# Residue replacements in a minibinder against a Vibrio protein

The target is a carboxymuconolactone decarboxylase-like domain-containing protein from Vibrio.

Target sequence: MAMREDIERGINIQNVLDIDLSDLDRIIPKYKNLSAAFEFGEVWSNSALCDLDSSVVVLTCLMMHRNESRLEWAIKTAIKVGHSPRAIIEIFLQAGIYAGFPAAESAAELANTIFTRQGLEVDPTSLPEEDMVTLKTEAELMKQRLHGGRSEKDYAAPDKLLTSKLYSLVAQFAYGEIWRRPGLELRYRLITAMVAFIILDEKLSFYSKFSASALNNGFSMDEVAAVAMQTAPYTGVPRALKALSVLEDLA

Starting binder sequence: MKSARDEEFFLKVIEYVLKKYRKYKENPGDPEARRTFEVAWEFLRRFARENGMTEEELLRRVREYLRR

Predicted structure:
């Protein structure tokens, strides 16, 4: 009897990417074929995203869900599809804005273990130390680049005493520093942000904002939808459906 | 520019730089006003280079904007 096409595609992708999940069949009957078909044969294989983009989605999901065993193969996959060690570290730091720095630190430690075993080095290039005027000015211009005329100023309103302090820190450290760091293209920082807001934002208002920013910064709608689709195996189908529903309103 | 979005952003950056330049000229003894203008100008130059624009082309575009 011939194997189902999606199972066959999925197994071929797992083999190319050096992924082995067969141990779970001892516990979850026929899980290998189910995972191969859905995760790889359908979602990965039929994506409008290239492998580099899809790898960013998977890394972000697994880092934010703190699943270290799956994250290990995702790091190896990211290397295999062509991400540099530095890019992988920057994805985790970018995601740390949304998930918290300890999650980024744990993921970076795991990645460094893998890099060391493979004899890979992380490019140490950094921005020079900058004064506060520079950071604030660069942050304002980064926000304009990302969000354009859709930049909201309600957090900085004079009567928003509680949120204005955190918003000021977000402007300085996220937009003025992390978003400007070398080693990761803006495209991948936008993918990371979109994925993070699918996972975290129950109302998805920030997901809507960053998806609109991605559309204005070189993404097609098919690519933005594919980012949401690629999260489904890792964060669950309901969150991916809610994200896709938000995109219907943006279209 | 590569897209209408990049052109729109470029013009917004010019506007931003000119606003900071005017504040600096109106407050020549304020080191923060000078520094803010310098940072904004360097950003505009960097963006222009990333889009394949020479310094001469950039200055031409800024002068054209001022005539509006």
């Amino acid at each position: 009897m011939a194997m189902r096409e999606d199972i066959e595609r999925g197994i071929n992708i797992q083999n190319v990417l050096d992924i082995d999940l067969s141990d779970l069949d001892r516990i979850i009957p026929k899980y290998k074929n189910l995972s191969a078909a859905f995760e790889f044969g359908e979602v990965w294989s039929n994506s409008a995203l290239c492998d580099l983009d899809s790898s960013v989605v998977v890394l972000t999901c697994l880092m934010m869900h703190r699943n270290e065993s799956r994250l290990e193969w995702a790091i190896k996959t990211a290397i295999k599809v062509g991400h540099s060690p530095r890019a992988i570290i920057e994805i985790f730091l970018q995601a740390g804005i949304y998930a918290g720095f300890p999650a980024a630190e744990s993921a970076a430690e795991l990645a460094n273990t893998i890099f060391t075993r493979q004899g890979l080095e992380v490019d140490p290039t950094s921005l020079p130390e900058e004064d506060m005027v520079t950071l604030k000015t660069e942050a304002e211009l980064m926000k304009q680049r990302l969000h354009g005329g859709r930049s909201e100023k309600d957090y900085a309103a004079p009567d928003k005493l509680l949120t204005s302090k955190l918003y000021s820190l977000v402007a300085q450290f996220a937009y003025g520093e992390i978003w400007r760091r070398p080693g990761l293209e803006l495209r991948y920082r936008l993918i990371t942000a979109m994925v993070a807001f699918i996972i975290l934002d129950e109302k998805l208002s920030f997901y809507s904002k960053f998806s609109a920013s991605a559309l204005n910064n070189g993404f097609s709608m098919d690519e933005v939808a594919a980012v949401a689709m690629q999260t489904a195996p890792y964060t669950g189908v309901p969150r991916a459906l809610k994200a896709l529903s938000v995109l219907e309103d943006l279209a | 520019m590569k897209s209408a979005r990049d052109e729109e952003f470029f013009l917004k950056v010019i506007e931003y730089v000119l606003k900071k330049y005017r504040k600096y000229k109106e407050n020549p003894g304020d080191p923060e006003a000078r520094r803010t203008f310098e940072v904004a100008w360097e950003f505009l130059r960097r963006f222009a280079r990333e889009n394949g624009m020479t310094e001469e082309e950039l200055l031409r575009r800024v002068r054209e904007y001022l005539r509006r």

All structures and outcomes here are computed predictions, not experimental measurements.

## Candidate 1: A40V

In the binder's second helix, A40, which only grazes target T137 and L141, becomes valine. The predicted outcome for binding is a decline, so the starting design remains the incumbent, the best so far. No reliable pose emerges, but the branched side chain may need more room than this site offers.

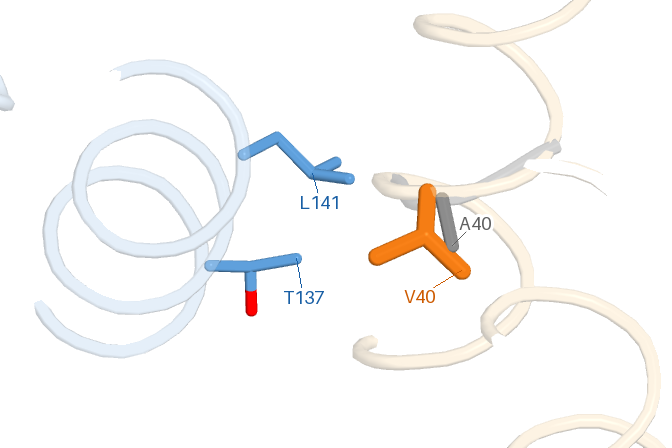
A40V is overlaid on the earlier pose, with the old side chain gray, the new one orange and target T137 and L141 blue. Throughout, dashed lines are the polar contacts of just the one model drawn; some don't hold up in repeat predictions, and the text doesn't count them.

## Candidate 2: Y16F

Y16, in the binder's first helix, rests against target T137, E140 and L141 and hydrogen-bonds to E140. Relative to the incumbent, Y16F raises predicted affinity and is carried forward. Phenylalanine loses the hydrogen bond but keeps the packing. The ring probably does the useful work, while the hydroxyl may not repay the cost of shedding water.

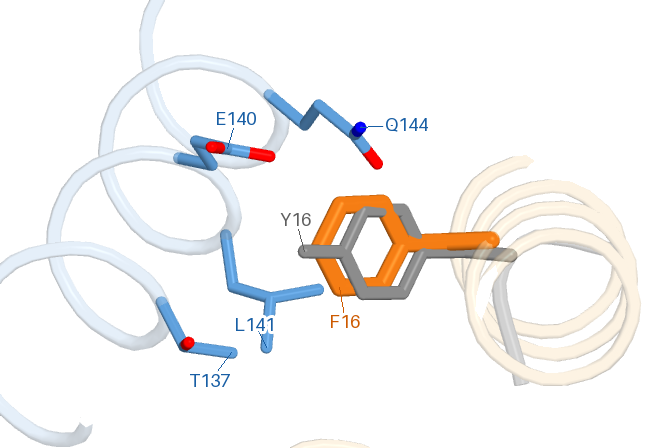
Y16F is shown with target T137, E140, L141 and Q144.

## Candidate 3: K12A

Binder K12, in the first helix, brushes target Q144 and G148. K12A is expected to strengthen the complex, and it joins the incumbent. Alanine settles against Q144, suggesting that a methyl group fits here more easily than a long, flexible, charged chain.

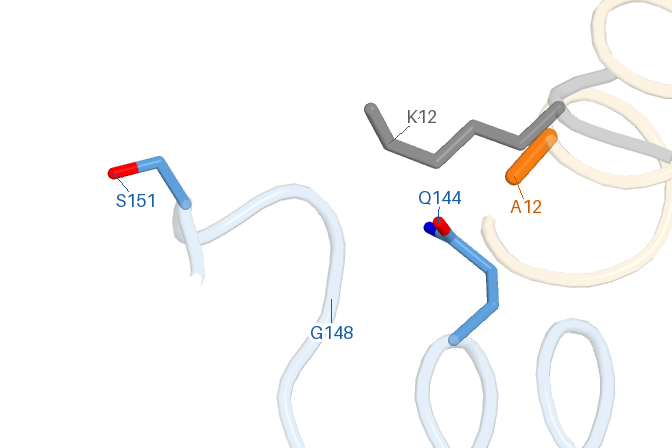
K12A is shown with target Q144, G148 and S151.

## Candidate 4: V39M

Binder V39 sits in the second helix against target T134 and T137. The V39M variant is predicted to bind far more weakly than the incumbent and is dropped. Its pose is too uncertain to assign contacts. Both residues are hydrophobic, so methionine's extra length is a plausible cause.

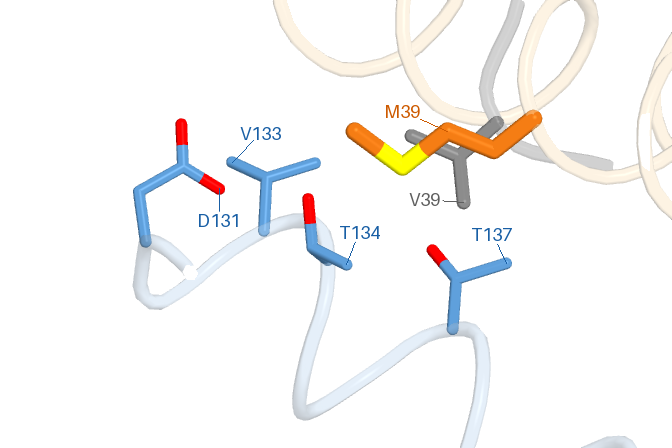
V39M is shown with target D131, V133, T134 and T137.

## Candidate 5: F9Y and F43H

Binder F9, in the first helix, lies against target Q144 and R145, while binder F43, in the second, meets target L141. Together, F9Y and F43H are modelled as affinity-enhancing, and both enter the incumbent.

Y9 keeps its packing and adds a hydrogen bond to the L141 backbone. H43 contacts L141 and target E138, hydrogen-bonding to the latter. Each ring thus gains a polar partner, though this candidate cannot apportion the credit.

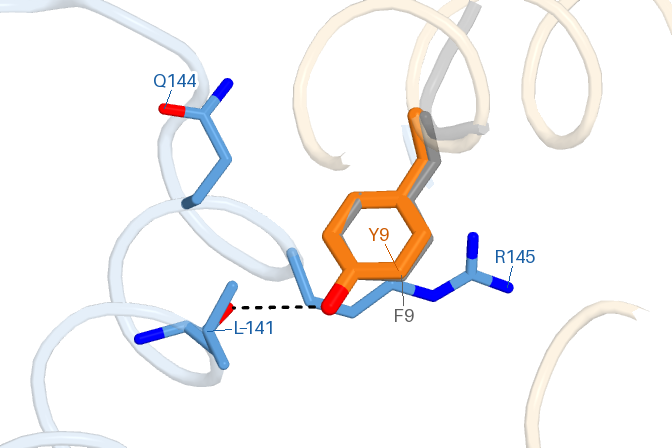
F9Y is shown with target L141, Q144 and R145.

## Candidate 6: Y9L

Leucine replaces binder Y9, which lies along target Q144 and R145 and hydrogen-bonds to the L141 backbone. Predicted binding declines, so tyrosine stays. Leucine retains only the R145 contact, although the backbone of binder A12 gains a hydrogen bond to Q144. A smaller aliphatic group seems to cover this surface less well than a flat ring.

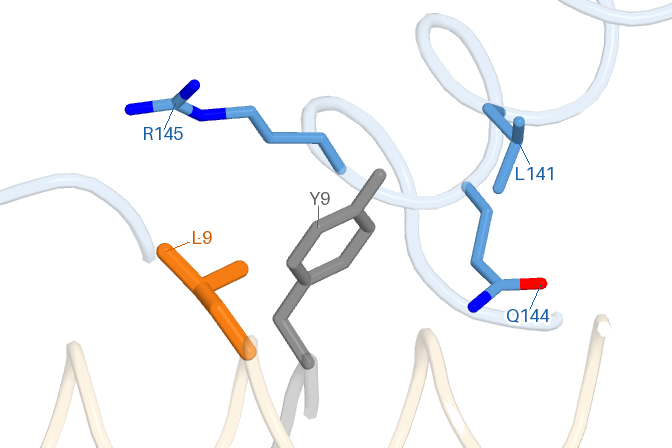
Y9L is shown with target L141, Q144 and R145.

## Candidate 7: E32N

Binder E32, in the second helix, leans on target V133. E32N keeps computed affinity near the incumbent's and is not adopted. The shorter asparagine hardly reaches V133, suggesting that neither this contact nor the negative charge matters much.

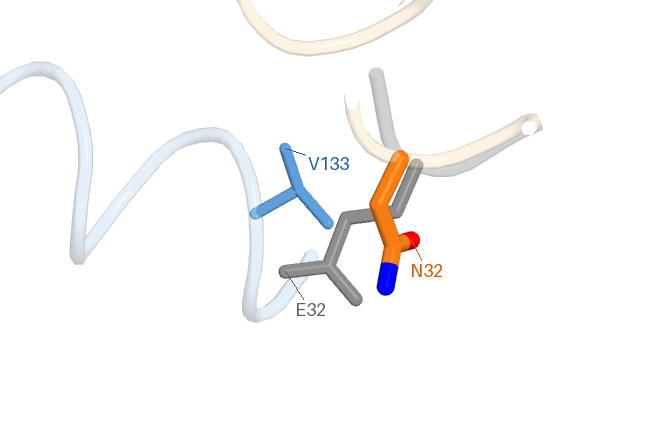
E32N is shown with target V133.

## Candidate 8: R5E

In the incumbent's first helix, R5 contacts target N216 and N217 and hydrogen-bonds to the N216 backbone. R5E is expected to leave the complex about as stable, so arginine stays. Glutamate keeps only the packing against N216. Tolerance of a charge reversal suggests a minor role for this position.

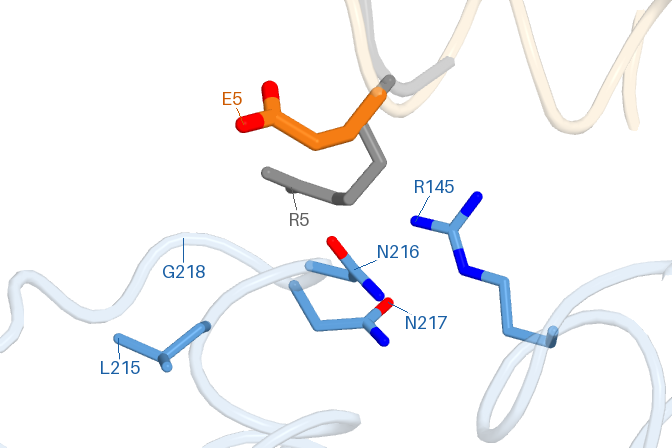
R5E is shown with target R145, L215, N216, N217 and G218.

## Candidate 9: V13I and A40Y

Binder V13, in the first helix, rests on target L141, while binder A40 skims target T137. The variant carrying V13I and A40Y is predicted to be a far weaker binder and is discarded.

Y40 packs against T137 and L141, but I13 makes no stable contact. Binder F16 trades T137 and E140 for Q144 on the target, and binder A12 loses Q144. The bulky tyrosine may displace the first helix, though neither replacement is tested alone.

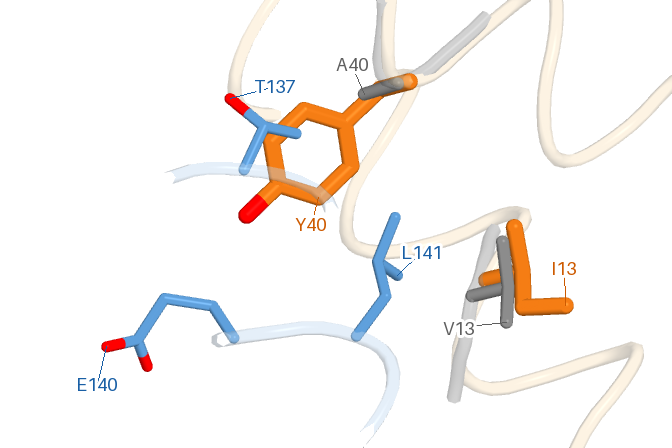
A40Y and V13I are shown with target T137, E140 and L141.

## Candidate 10: H43F

Binder H43 touches target E138 and L141 and hydrogen-bonds to E138. H43F, which restores the starting residue, is modelled as affinity-reducing, so histidine stays. Phenylalanine touches both residues but cannot form the hydrogen bond. This reversal isolates a benefit from histidine, probably its pairing with the E138 carboxylate.

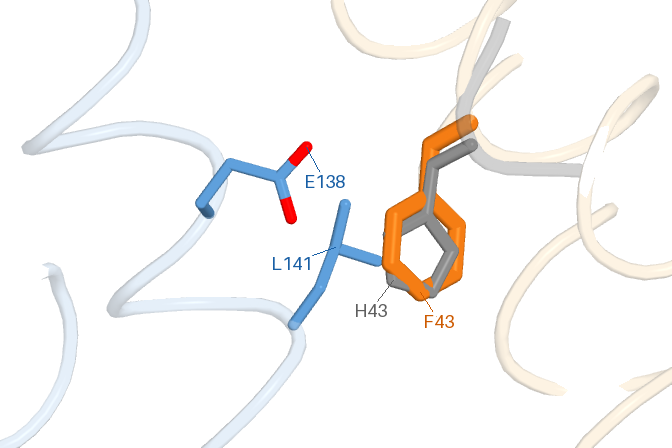
H43F is shown with target E138 and L141.

## Candidate 11: V39Y

Tyrosine replaces binder V39, which nestles against target T134 and T137. The predicted outcome is a steep decline, and the incumbent stands. Y39 keeps T134 but exchanges T137 for target E138. Binder H43 loses its hydrogen bond to E138, and binder R46 no longer lies near the like-charged target R180. Easing that repulsion apparently cannot compensate for an oversized side chain, consistent with V39M.

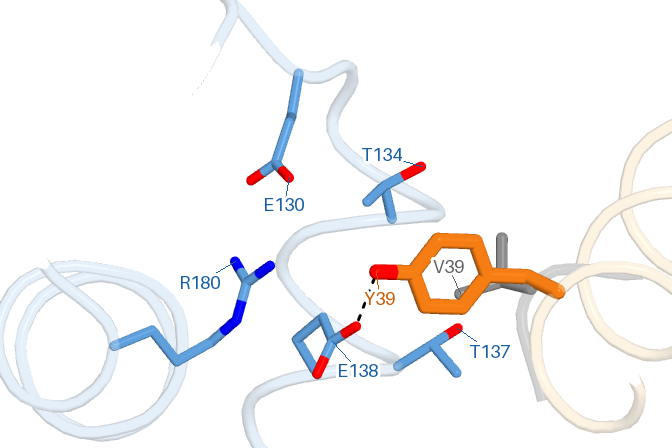
V39Y is shown with target T134, T137, E138 and R180.

## Candidate 12: Y9W

Binder Y9 spans target Q144 and R145 and hydrogen-bonds to the L141 backbone. Y9W holds predicted affinity at about the baseline and is not carried forward.

Tryptophan packs against these same residues without the hydrogen bond. Binder R5 shifts from target N216 to G218, while binder A12 and V13 lose their packing. The broader ring may offset these losses, so the hydrogen bond appears dispensable.

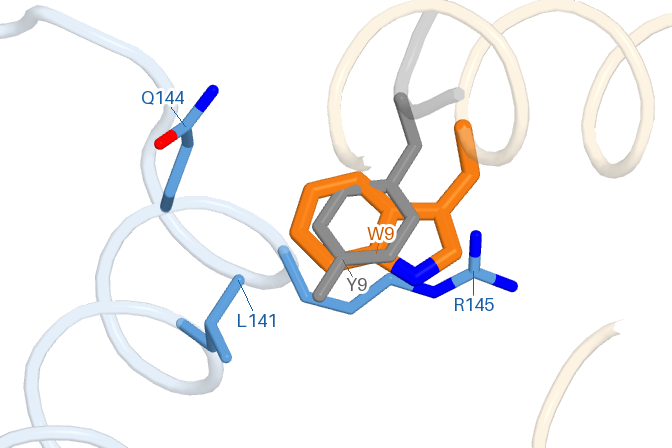
Y9W is shown with target L141, Q144 and R145.

## Candidate 13: T36L

Binder T36, in the second helix, makes glancing contact with target V133 and T137. T36L is expected to weaken the complex greatly and is rejected. Leucine packs against V133, while binder E32 loses that contact. Since E32N loosens the same contact harmlessly, this hardly explains the large drop. Added bulk or the missing hydroxyl might.

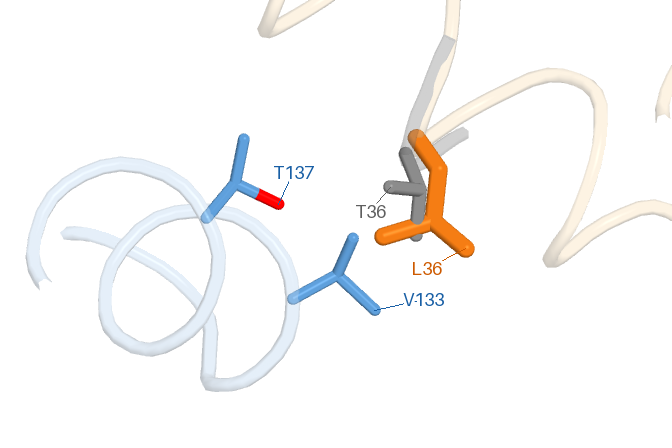
T36L is shown with target V133 and T137.

## Candidate 14: F16E and E32L

Binder F16 covers target T137, E140 and L141, and binder E32 meets target V133. With F16E and E32L, the variant is predicted to bind far more weakly, and neither is kept.

L32 still touches V133. E16 packs only against L141 and brings a negative charge near E140. Lost ring packing and repulsion make F16E the likelier cause, but the two effects are not separated.

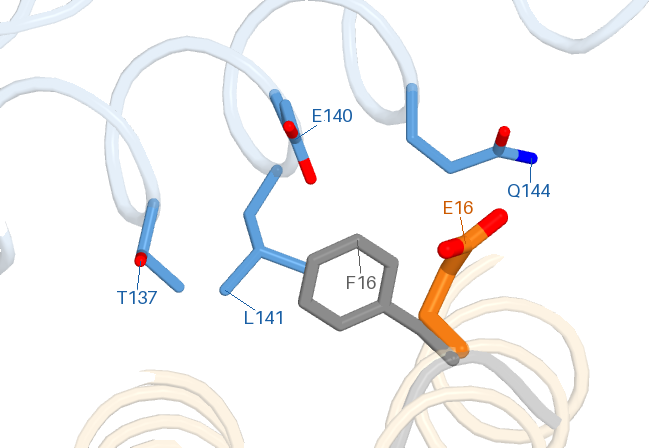
F16E is shown with target T137, E140, L141 and Q144.

## Candidate 15: Y9D

Binder Y9 offers its ring to target Q144 and R145 and a hydrogen bond to the L141 backbone. Y9D is modelled as affinity-reducing and is set aside. Aspartate holds no lasting target contact, although the binder's A12 backbone gains a hydrogen bond to Q144. Despite the positive R145 nearby, this acid seems too short to replace the ring.

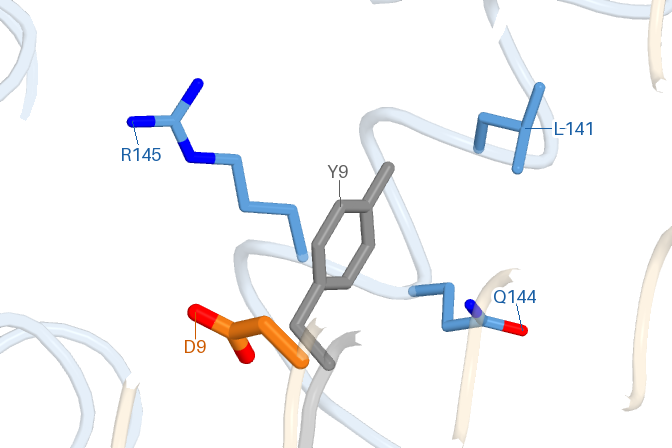
Y9D is shown with target L141, Q144 and R145.

## Candidate 16: Y9K

Lysine replaces binder Y9, the partner of target L141, Q144 and R145. Predicted binding declines sharply, so tyrosine remains.

K9 hydrogen-bonds instead to target N217 and the N216 backbone. Binder A12 gains a backbone hydrogen bond to Q144 but stops packing there, and binder V13 loses L141. These new bonds seem a poor exchange for the lost packing.

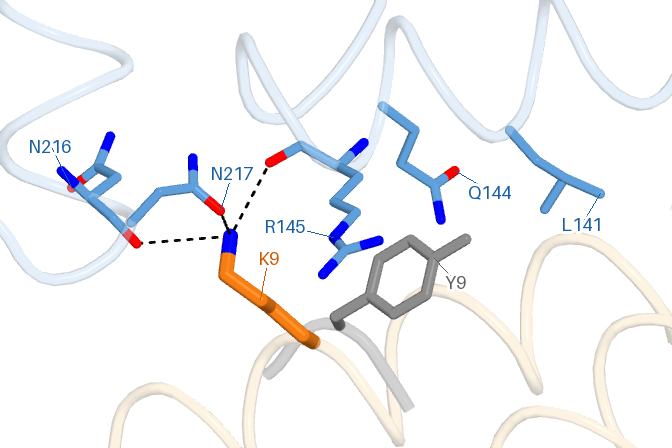
Y9K is shown with target L141, Q144, R145, N216 and N217.

## Candidate 17: V13E

Binder V13 makes a hydrophobic contact with target L141. Against the incumbent, V13E greatly lowers predicted affinity and is dropped. Glutamate only brushes target L141 and Q144. Hydrogen bonds appear from binder R5 to target N216 and from the binder's A12 backbone to Q144, but probably cannot repay the cost of placing a charge in a nonpolar spot.

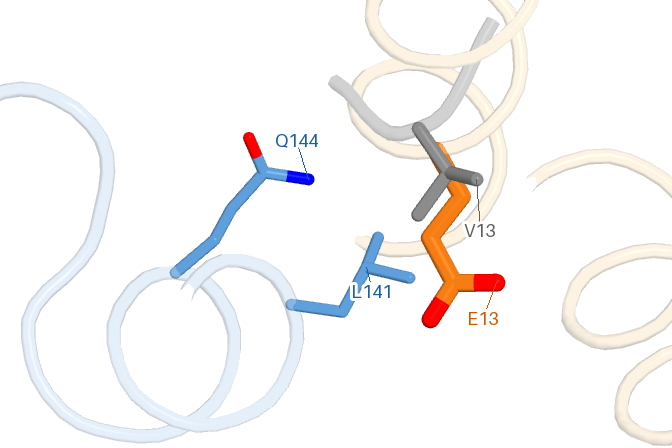
V13E is shown with target L141 and Q144.

## The final design: F9Y, K12A, Y16F and F43H

The best design overall is candidate 5, which carries these four replacements. It is predicted to bind far better than the start, and its interface is modelled with confidence.

Final binder sequence: MKSARDEEYFLAVIEFVLKKYRKYKENPGDPEARRTFEVAWEHLRRFARENGMTEEELLRRVREYLRR

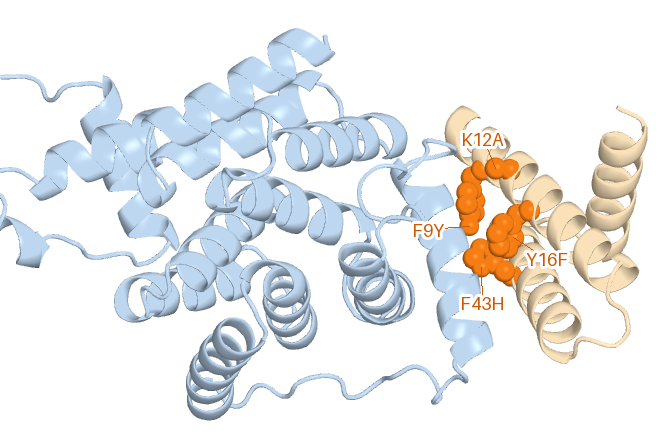
The final complex shows the target in pale blue, the binder in pale orange and the side chains changed from the start as orange spheres.

## What this target wants from a binder

The predictions favor close packing along the target helix bearing T137, L141 and Q144. On the binder, that means a large aromatic at position 9 (tyrosine or tryptophan), a small alanine at 12, phenylalanine at 16 and compact valines at 13 and 39. At 43, they favor histidine, which can both pack and hydrogen-bond to target E138.

Around this core, binder D6, K20, R35 and R46 form modelled salt bridges with target R145, E140, D131 and E138, respectively, though no replacement tests their value. Binder positions 5 and 32 tolerate the polar replacements tried.

The predictions disfavor larger side chains at binder positions 36, 39 and 40, loss of the ring at 9, and a negative charge at 13 or, less certainly, 16. They favor new hydrogen bonds when the surrounding packing is preserved.